# Mutations in a minibinder against the repressor BepR

A leucine set between two tyrosines marks a helical site on the HTH-type transcriptional repressor BepR from Planctomycetota. A glycine and a threonine lie on the same helix, and a nearby helix carries a row of arginines. The starting design is a 65-residue minibinder that meets this site with its first two helices and a loop.

Target sequence: MSATTDKANERTTGRSERKQDRRRAILETAARLFAERGYSECDMERVSDALGIAKGTLYLYFPGKQELFLACVDWGMAEMERIVLEAAQSDPCPLRGIARSIRAYLEFFDQNPHCVELLIQERAMFRDRKRGAYFEHRDEMRIHFRQIYSALMERGTFRSDMPVERLLDTIGALLYGTMIFTNSIGRTISLDEQYVSLMNTAFGGLVTPEGREALAVVAPLS

Starting binder sequence: MSIEDLSPDSQEFLLEALHVLYRLLSGTHSRDEIIDQIVEAVIEEDDDPVDPDEVREIAEERLDQ

In silico complex, binder last:
């Protein structure tokens, strides 16, 4: 009885894992092809050929090129969101959590330039979409950062002479602009230098002197 | 050959493949091309070993209905 039940559960779990693995392989391959060739020049047959699978198999996962492309964009942005939020939660100090999240954001797009290319193609090819995958995932992250920023403003660590939404908009615009600009003209400074410049610019006027003192006490720099 | 001769999981998968692929491909592919894709997809994705000729026979019969 138990062995039979365990075997059935293992088979069902194994099938689900194999389908998730196949779906991920399709997304990974398709994302590279769309980034390299462009949306218009990449069709479902090219994707299935690159994977070595039947076209019909591909259609069982994604009903068409548009659905596949948009899934690729969303998959990349879901990964960016996960990595950024994990970094934000990786330190009990909220200020270091924010700093780690910004570093993770910059590193993600530095290591995944195809994701930036897909975002650009999404905007260009699907004009009727108001939000796009980047901003849908940004809005989810914003829920978490609003709470952190608001708490730091209440404690006096962050300036409180403007609405929290304006601070979030300004930081978000700076990150988005940095990501697009770096992809468009190439990196002229190291990732480390880019991170330091962004932190000094964005947070040099945000953190009060009292907040800098509190950060030094909690996490002394050598 | 009848669909009832397949395992329940294979029956469900074949019916899904028939429904999905016929709907998606019927405007751009011939009936024979669609059946080829169904057979290949079932062979690639079904966990149970199935005979391609039996799958094709079932697919052809169901599409005639």
């Amino acid at each position: 009885m138990s062995a039979t039940t365990d075997k059935a559960n293992e088979r069902t779990t194994g099938r689900s894992e194999r389908k998730q693995d196949r779906r991920r392989a399709i997304l990974e391959t398709a994302a590279r092809l769309f980034a390299e060739r462009g949306y218009s020049e990449c069709d479902m047959e090219r994707v299935s050929d690159a994977l070595g699978i039947a076209k019909g198999t591909l259609y069982l996962y994604f009903p068409g090129k548009q659905e596949l492309f948009l899934a690729c964009v969303d998959w990349g942005m879901a990964e960016m969101e996960r990595i950024v939020l994990e970094a934000a939660q990786s330190d009990p100090c909220p200020l270091r959590g924010i700093a780690r999240s910004i570093r993770a954001y910059l590193e993600f797009f530095d290591q995944n330039p195809h994701c930036v290319e897909l975002l650009i193609q999404e905007r260009a090819m699907f004009r009727d979409r108001k939000r796009g995958a980047y901003f849908e995932h940004r809005d989810e992250m914003r829920i978490h950062f609003r709470q952190i920023y608001s708490a730091l403003m209440e404690r006096g660590t962050f300036r409180s002479d403007m609405p929290v939404e304006r601070l979030l908009d300004t930081i978000g615009a700076l990150l988005y602009g940095t990501m697009i600009f770096t992809n468009s003209i190439g990196r002229t400074i190291s990732l480390d230098e880019q991170y330091v410049s962004l932190m000094n610019t964005a947070f040099g006027g945000l953190v009060t002197p009292e907040g800098r003192e509190a950060l030094a006490v909690v996490a002394p720099l050598s | 050959m009848s669909i009832e001769d397949l395992s329940p999981d294979s029956q469900e998968f074949l019916l899904e493949a028939l429904h999905v692929l016929y709907r998606l491909l019927s405007g751009t592919h011939s009936r024979d091309e669609i059946i080829d894709q169904i057979v290949e997809a079932v062979i690639e994705e079904d966990d149970d070993p199935v005979d391609p000729d039996e799958v094709r026979e079932i697919a052809e019969e169901r599409l005639d209905q």

All structures and binding changes described here are computational predictions, not experimental observations. Each candidate is made by mutating the running best binder and is compared with it.

## A17Q + E44Q

Binder Ala17, on helix 1, grazes target Leu60. Binder Glu44, on helix 2, rests against target Ile53 and Ala54 and hydrogen-bonds to Thr57 and the Ala54 backbone. The candidate ranks far worse than the start, and no reliable pose emerges. Crowding at position 17 or weaker hydrogen bonds from a neutral Gln44 could each be responsible.

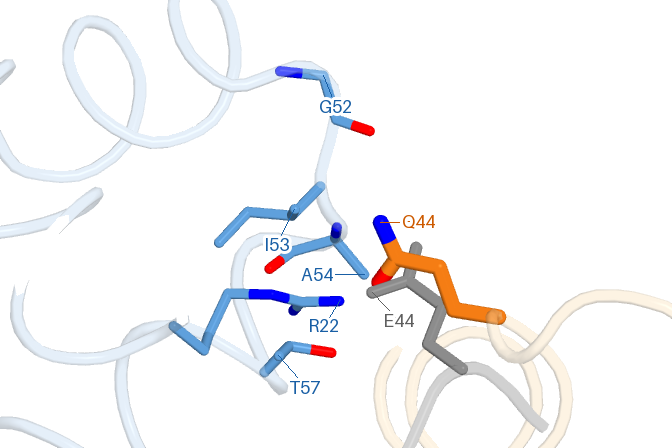
E44Q overlaid on the earlier pose near target Ile53, Ala54 and Thr57, with the old side chain gray, the new one orange and target residues blue. Each close-up shows one of several predicted models, with close polar atoms joined by dashes; the discussion ignores those that don't recur across predictions.

## L24Y + E45F

Binder Leu24 lies against target Tyr59 and Pro63. Binder Glu45 forms a salt bridge with target Arg22, touches Thr57 and hydrogen-bonds to Tyr61. This pair ranks far worse and cannot be placed with confidence. Phenylalanine can make neither polar bond, and tyrosine may be too large at position 24.

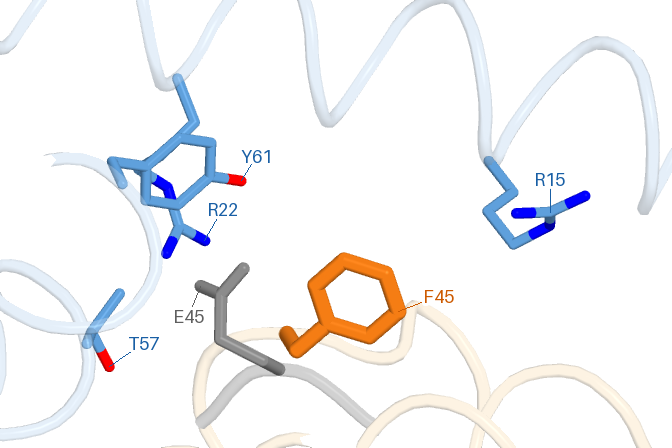
E45F beside target Arg22, Thr57 and Tyr61.

## L24A

Binder Leu24, which meets target Tyr59 and Pro63, now changes alone. The candidate ranks better and becomes the running best. Ala24 keeps both contacts, while binder Gln37 reaches target Lys55, and binder Glu45 gains bonds to target Arg18 but loses its packing against Tyr61. The smaller side chain probably lets the helices settle more favorably.

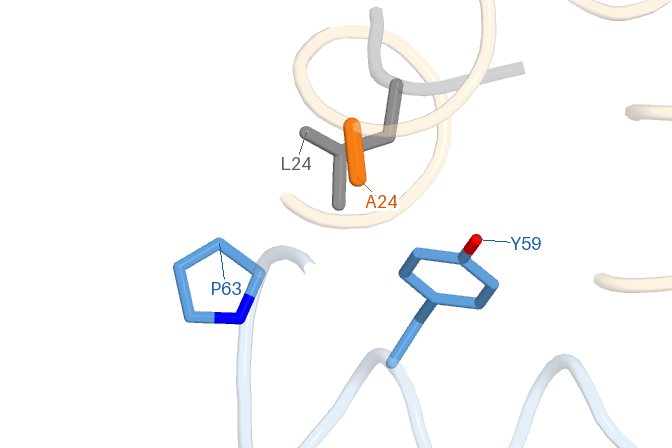
L24A beside target Tyr59 and Pro63.

## E40K + E54M

Binder Glu40 only brushes target Ala54, and binder Glu54, on helix 3, has no lasting target contact. The result ranks better, so both mutations carry forward. Lys40 lies against target Ala54, Met54 stays off the interface, and binder Glu45 again packs against target Tyr61. Lysine's long aliphatic stem may suit the alanine, although neither mutation is tested alone.

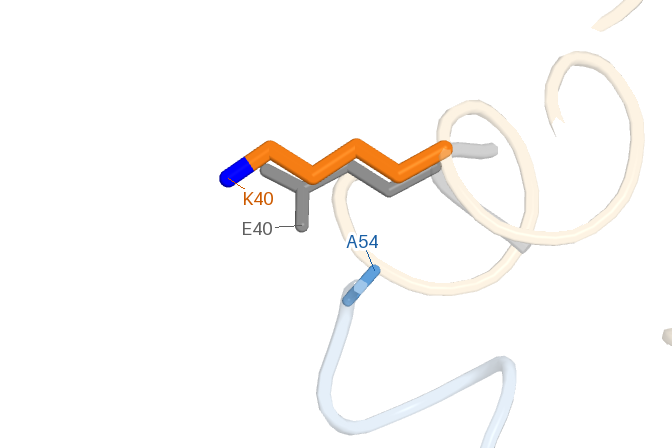
E40K beside target Ala54.

## A17L

Leucine replaces binder Ala17, which lightly touches target Leu60. This single mutation ranks far worse and leaves no dependable pose. Although leucines often pack well together, the gap here is probably too narrow for the added bulk.

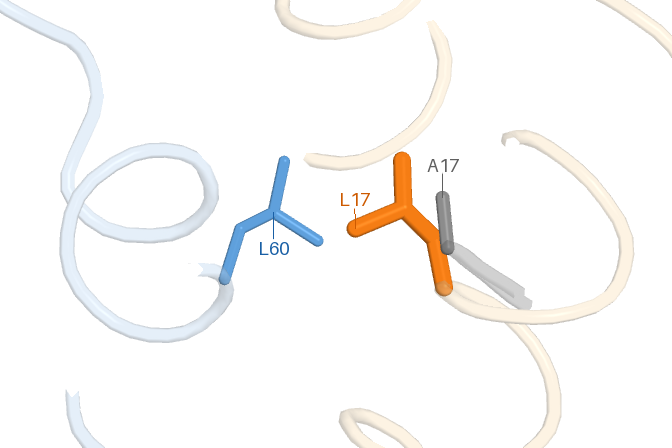
A17L overlaid on the earlier pose beside target Leu60.

## A41G + E44R

Binder Ala41 sits against target Gly56, Thr57 and Leu60, and binder Glu44 hydrogen-bonds to target Ala54 and Thr57. The candidate ranks far worse, and its placement is uncertain. Arginine cannot accept hydrogen bonds as glutamate does, while glycine removes a packing methyl group and may loosen helix 2.

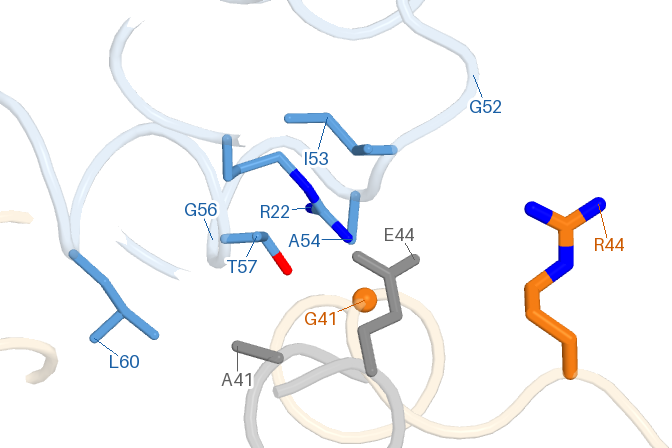
A41G and E44R overlaid on the earlier pose near target Ala54, Gly56, Thr57 and Leu60.

## E44R + D48E

Binder Glu44, the partner of target Ala54 and Thr57, changes along with binder Asp48, a loop residue salt-bridged to target Arg11. Again the ranking is far worse, with no reliable pose. Because D48E preserves the charge and E44R is shared with the previous candidate, the arginine is the likelier cause, though it is not isolated.

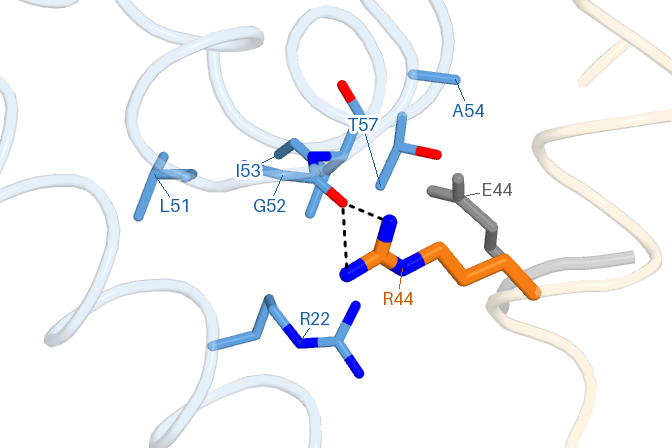
E44R near target Arg22, Ile53, Ala54 and Thr57.

## V20A + K40R

Binder Val20 contacts target Leu60, and binder Lys40 contacts target Ala54. Together the mutations rank worse. Arg40 keeps the alanine contact, whereas Ala20 only skims target Tyr59 and Leu60, which suggests a cost from lost hydrophobic packing.

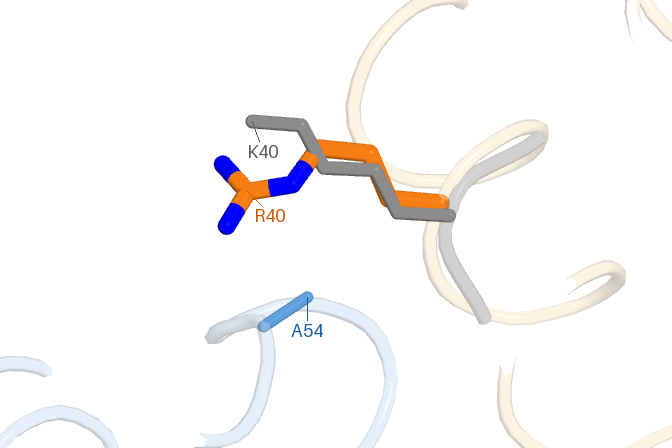
K40R beside target Ala54.

## L21Y + E45L

Binder Leu21 covers target Gly56, Tyr59 and Leu60. Binder Glu45 bonds to target Arg18, Arg22 and Tyr61 and lies against Thr57 and Leu60. The candidate ranks far worse and has no well-defined pose. Tyrosine may crowd the target helix, and leucine cannot replace the glutamate's salt bridges.

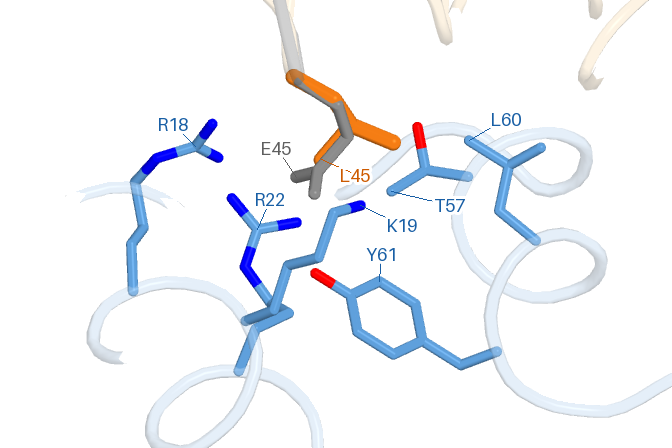
E45L overlaid on the earlier pose near target Arg18, Arg22 and Tyr61.

## V20E + A59I

Binder Val20 rests on target Leu60, while binder Ala59, on helix 3, makes no persistent target contact. This combination ranks far worse, without a trustworthy pose. A charge pressed against the target leucine is a plausible cause, but Ile59 could also disturb the binder's fold.

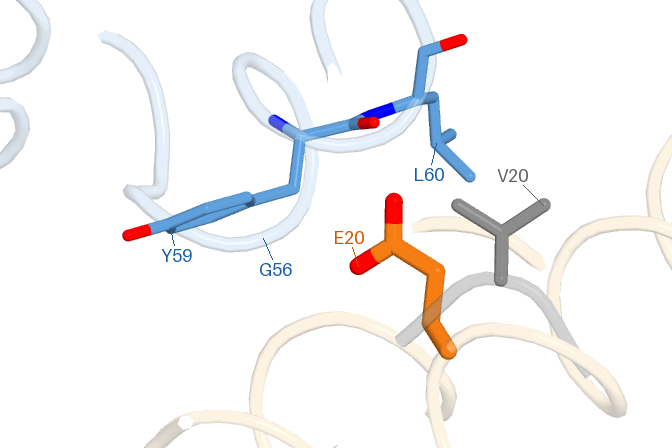
V20E overlaid on the earlier pose near target Gly56, Tyr59 and Leu60.

## A41V + D46G

Binder Ala41 touches target Gly56, Thr57 and Leu60, and binder Asp46 forms a salt bridge with target Arg15. The pair ranks worse. That bridge disappears, Val41 misses Thr57, and binder Leu21 slips off target Leu60. The branched valine may wedge the helices apart, and the lost charge may also matter.

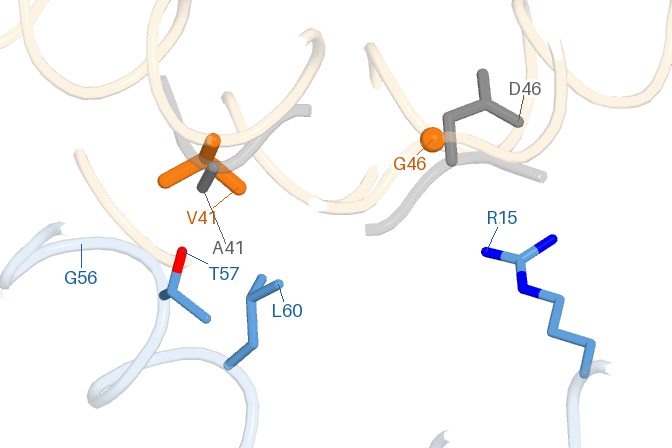
A41V and D46G with target Arg15, Gly56, Thr57 and Leu60.

## F13I + I38V

Binder Phe13 leans on target Leu60, and binder Ile38 has no stable target contact. Ranking better, this candidate becomes the running best. Ile13 meets target Arg15 instead, and that arginine exchanges a salt bridge with binder Asp47 for one with binder Asp9. Less bulk at position 13 may permit this shift, although Val38 could contribute through internal packing.

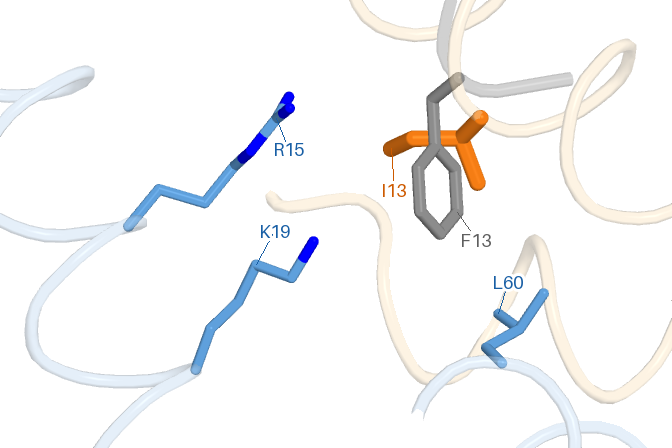
F13I with target Arg15, Lys19 and Leu60.

## I13L + L21V

In the running best, binder Ile13 touches target Arg15, and binder Leu21 touches target Gly56 and Tyr59. The candidate ranks better, and both mutations are kept. Leu13 contacts target Leu60, while Val21 retains only Gly56. Binder Glu16 and Glu45 also reach Leu60 as binder Ala41 leaves it. The pair may improve the fit around this leucine, but their contributions cannot be separated.

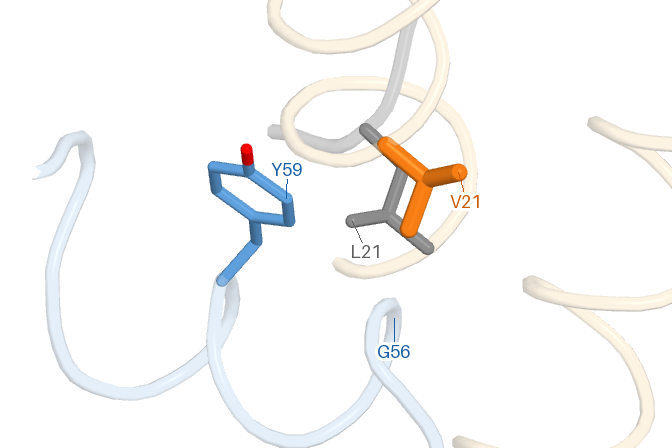
L21V beside target Gly56 and Tyr59.

## L25F + E45L

Binder Leu25 lies against target Tyr59, and binder Glu45 bonds to target Arg22 and Tyr61. The outcome is a far worse ranking. Phe25 spreads over target Lys55, Gly56 and Tyr59, and binder His29 loses its hydrogen bond to Lys55. Leu45 touches target Arg22, Thr57 and Leu60 but makes no polar bonds. The added packing apparently fails to make up for the lost polar interactions.

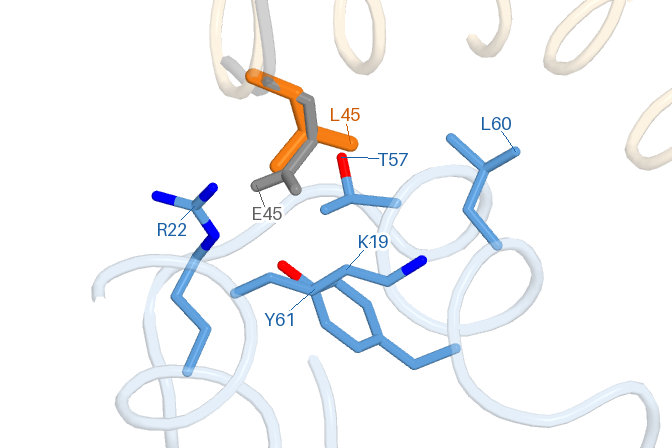
E45L among target Arg22, Thr57, Leu60 and Tyr61.

## L13F + A17L

Binder Leu13 sits against target Leu60, which binder Ala17 just reaches. Enlarging both ranks far worse. Each new side chain contacts Leu60, but binder Val20 no longer does. Given the result of A17L alone, Leu17 probably obstructs the fit, though restoring Phe13 may add to the cost.

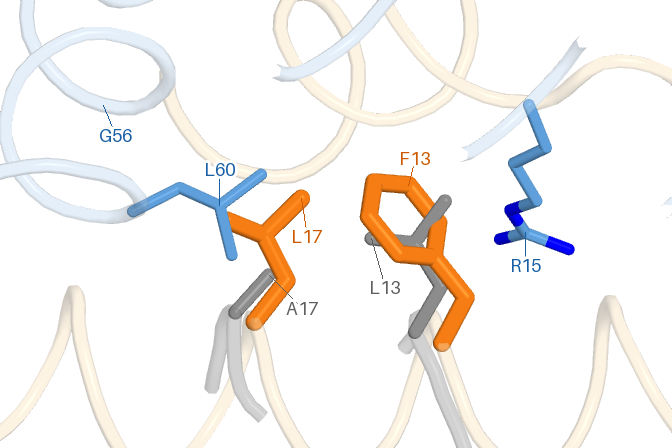
L13F and A17L with target Arg15, Gly56 and Leu60.

## E16D + A17G

Binder Glu16 packs against target Leu60, beside the faint contact from binder Ala17. Shortening both ranks far worse. Asp16 leaves the interface, Gly17 still grazes Leu60, and binder Val20 loses target Tyr59 and Leu60, although binder Glu12 gains a salt bridge with target Arg15. Both new residues are poorer helix formers, so a less stable helix 1 may compound the lost packing.

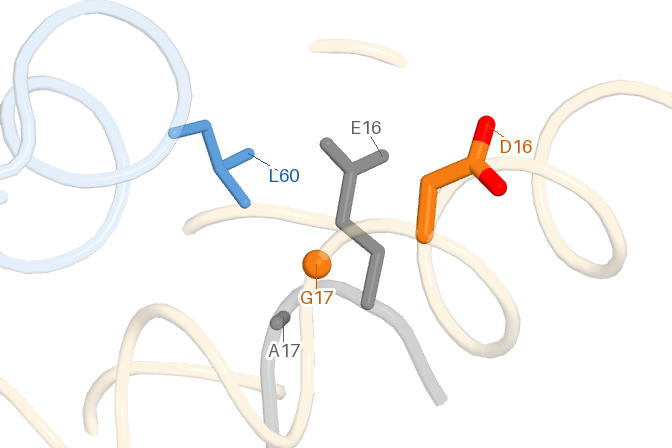
E16D and A17G beside target Leu60.

## F13L + L21V + L24A + I38V + E40K + E54M

The overall best design is the candidate produced by I13L + L21V, which carries these six changes from the start. It ranks far better than the starting design, and its interface is predicted with confidence.

Final binder sequence: MSIEDLSPDSQELLLEALHVVYRALSGTHSRDEIIDQVVKAVIEEDDDPVDPDMVREIAEERLDQ

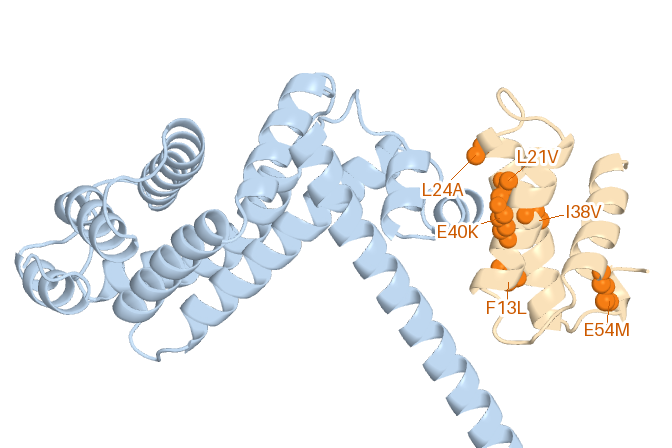
The final complex, with the target pale blue, the binder pale orange and side chains that differ from the start as orange spheres.

## What the predictions favor

On binder helix 1, the predictions favor modest aliphatic side chains over target Gly56, Tyr59 and Leu60: leucine at 13 and 25, valine at 20 and 21, and alanine at 24. Of the retained mutations, only L24A is tested alone. Alanine suits position 17 despite its faint contact, as it does position 41 on helix 2, since every candidate with a larger residue or glycine at either ranks lower.

The polar side of the site favors glutamate at binder positions 44 and 45. Glu44 hydrogen-bonds to target Thr57 and the Ala54 backbone, while Glu45 pairs with target Arg22 and Tyr61. Every candidate replacing either ranks far worse, though always with a second mutation. Around them, binder Gln37 bonds to the backbone of target Lys55 and Gly56, binder Lys40 covers target Ala54, and binder Asp9 and Asp47 meet the target's arginines.

The predictions thus argue against bulk where the helices approach closely, glycine in the interface helices, a charged or smaller residue at position 20, and trading the paired glutamates for hydrophobic, amide or basic side chains.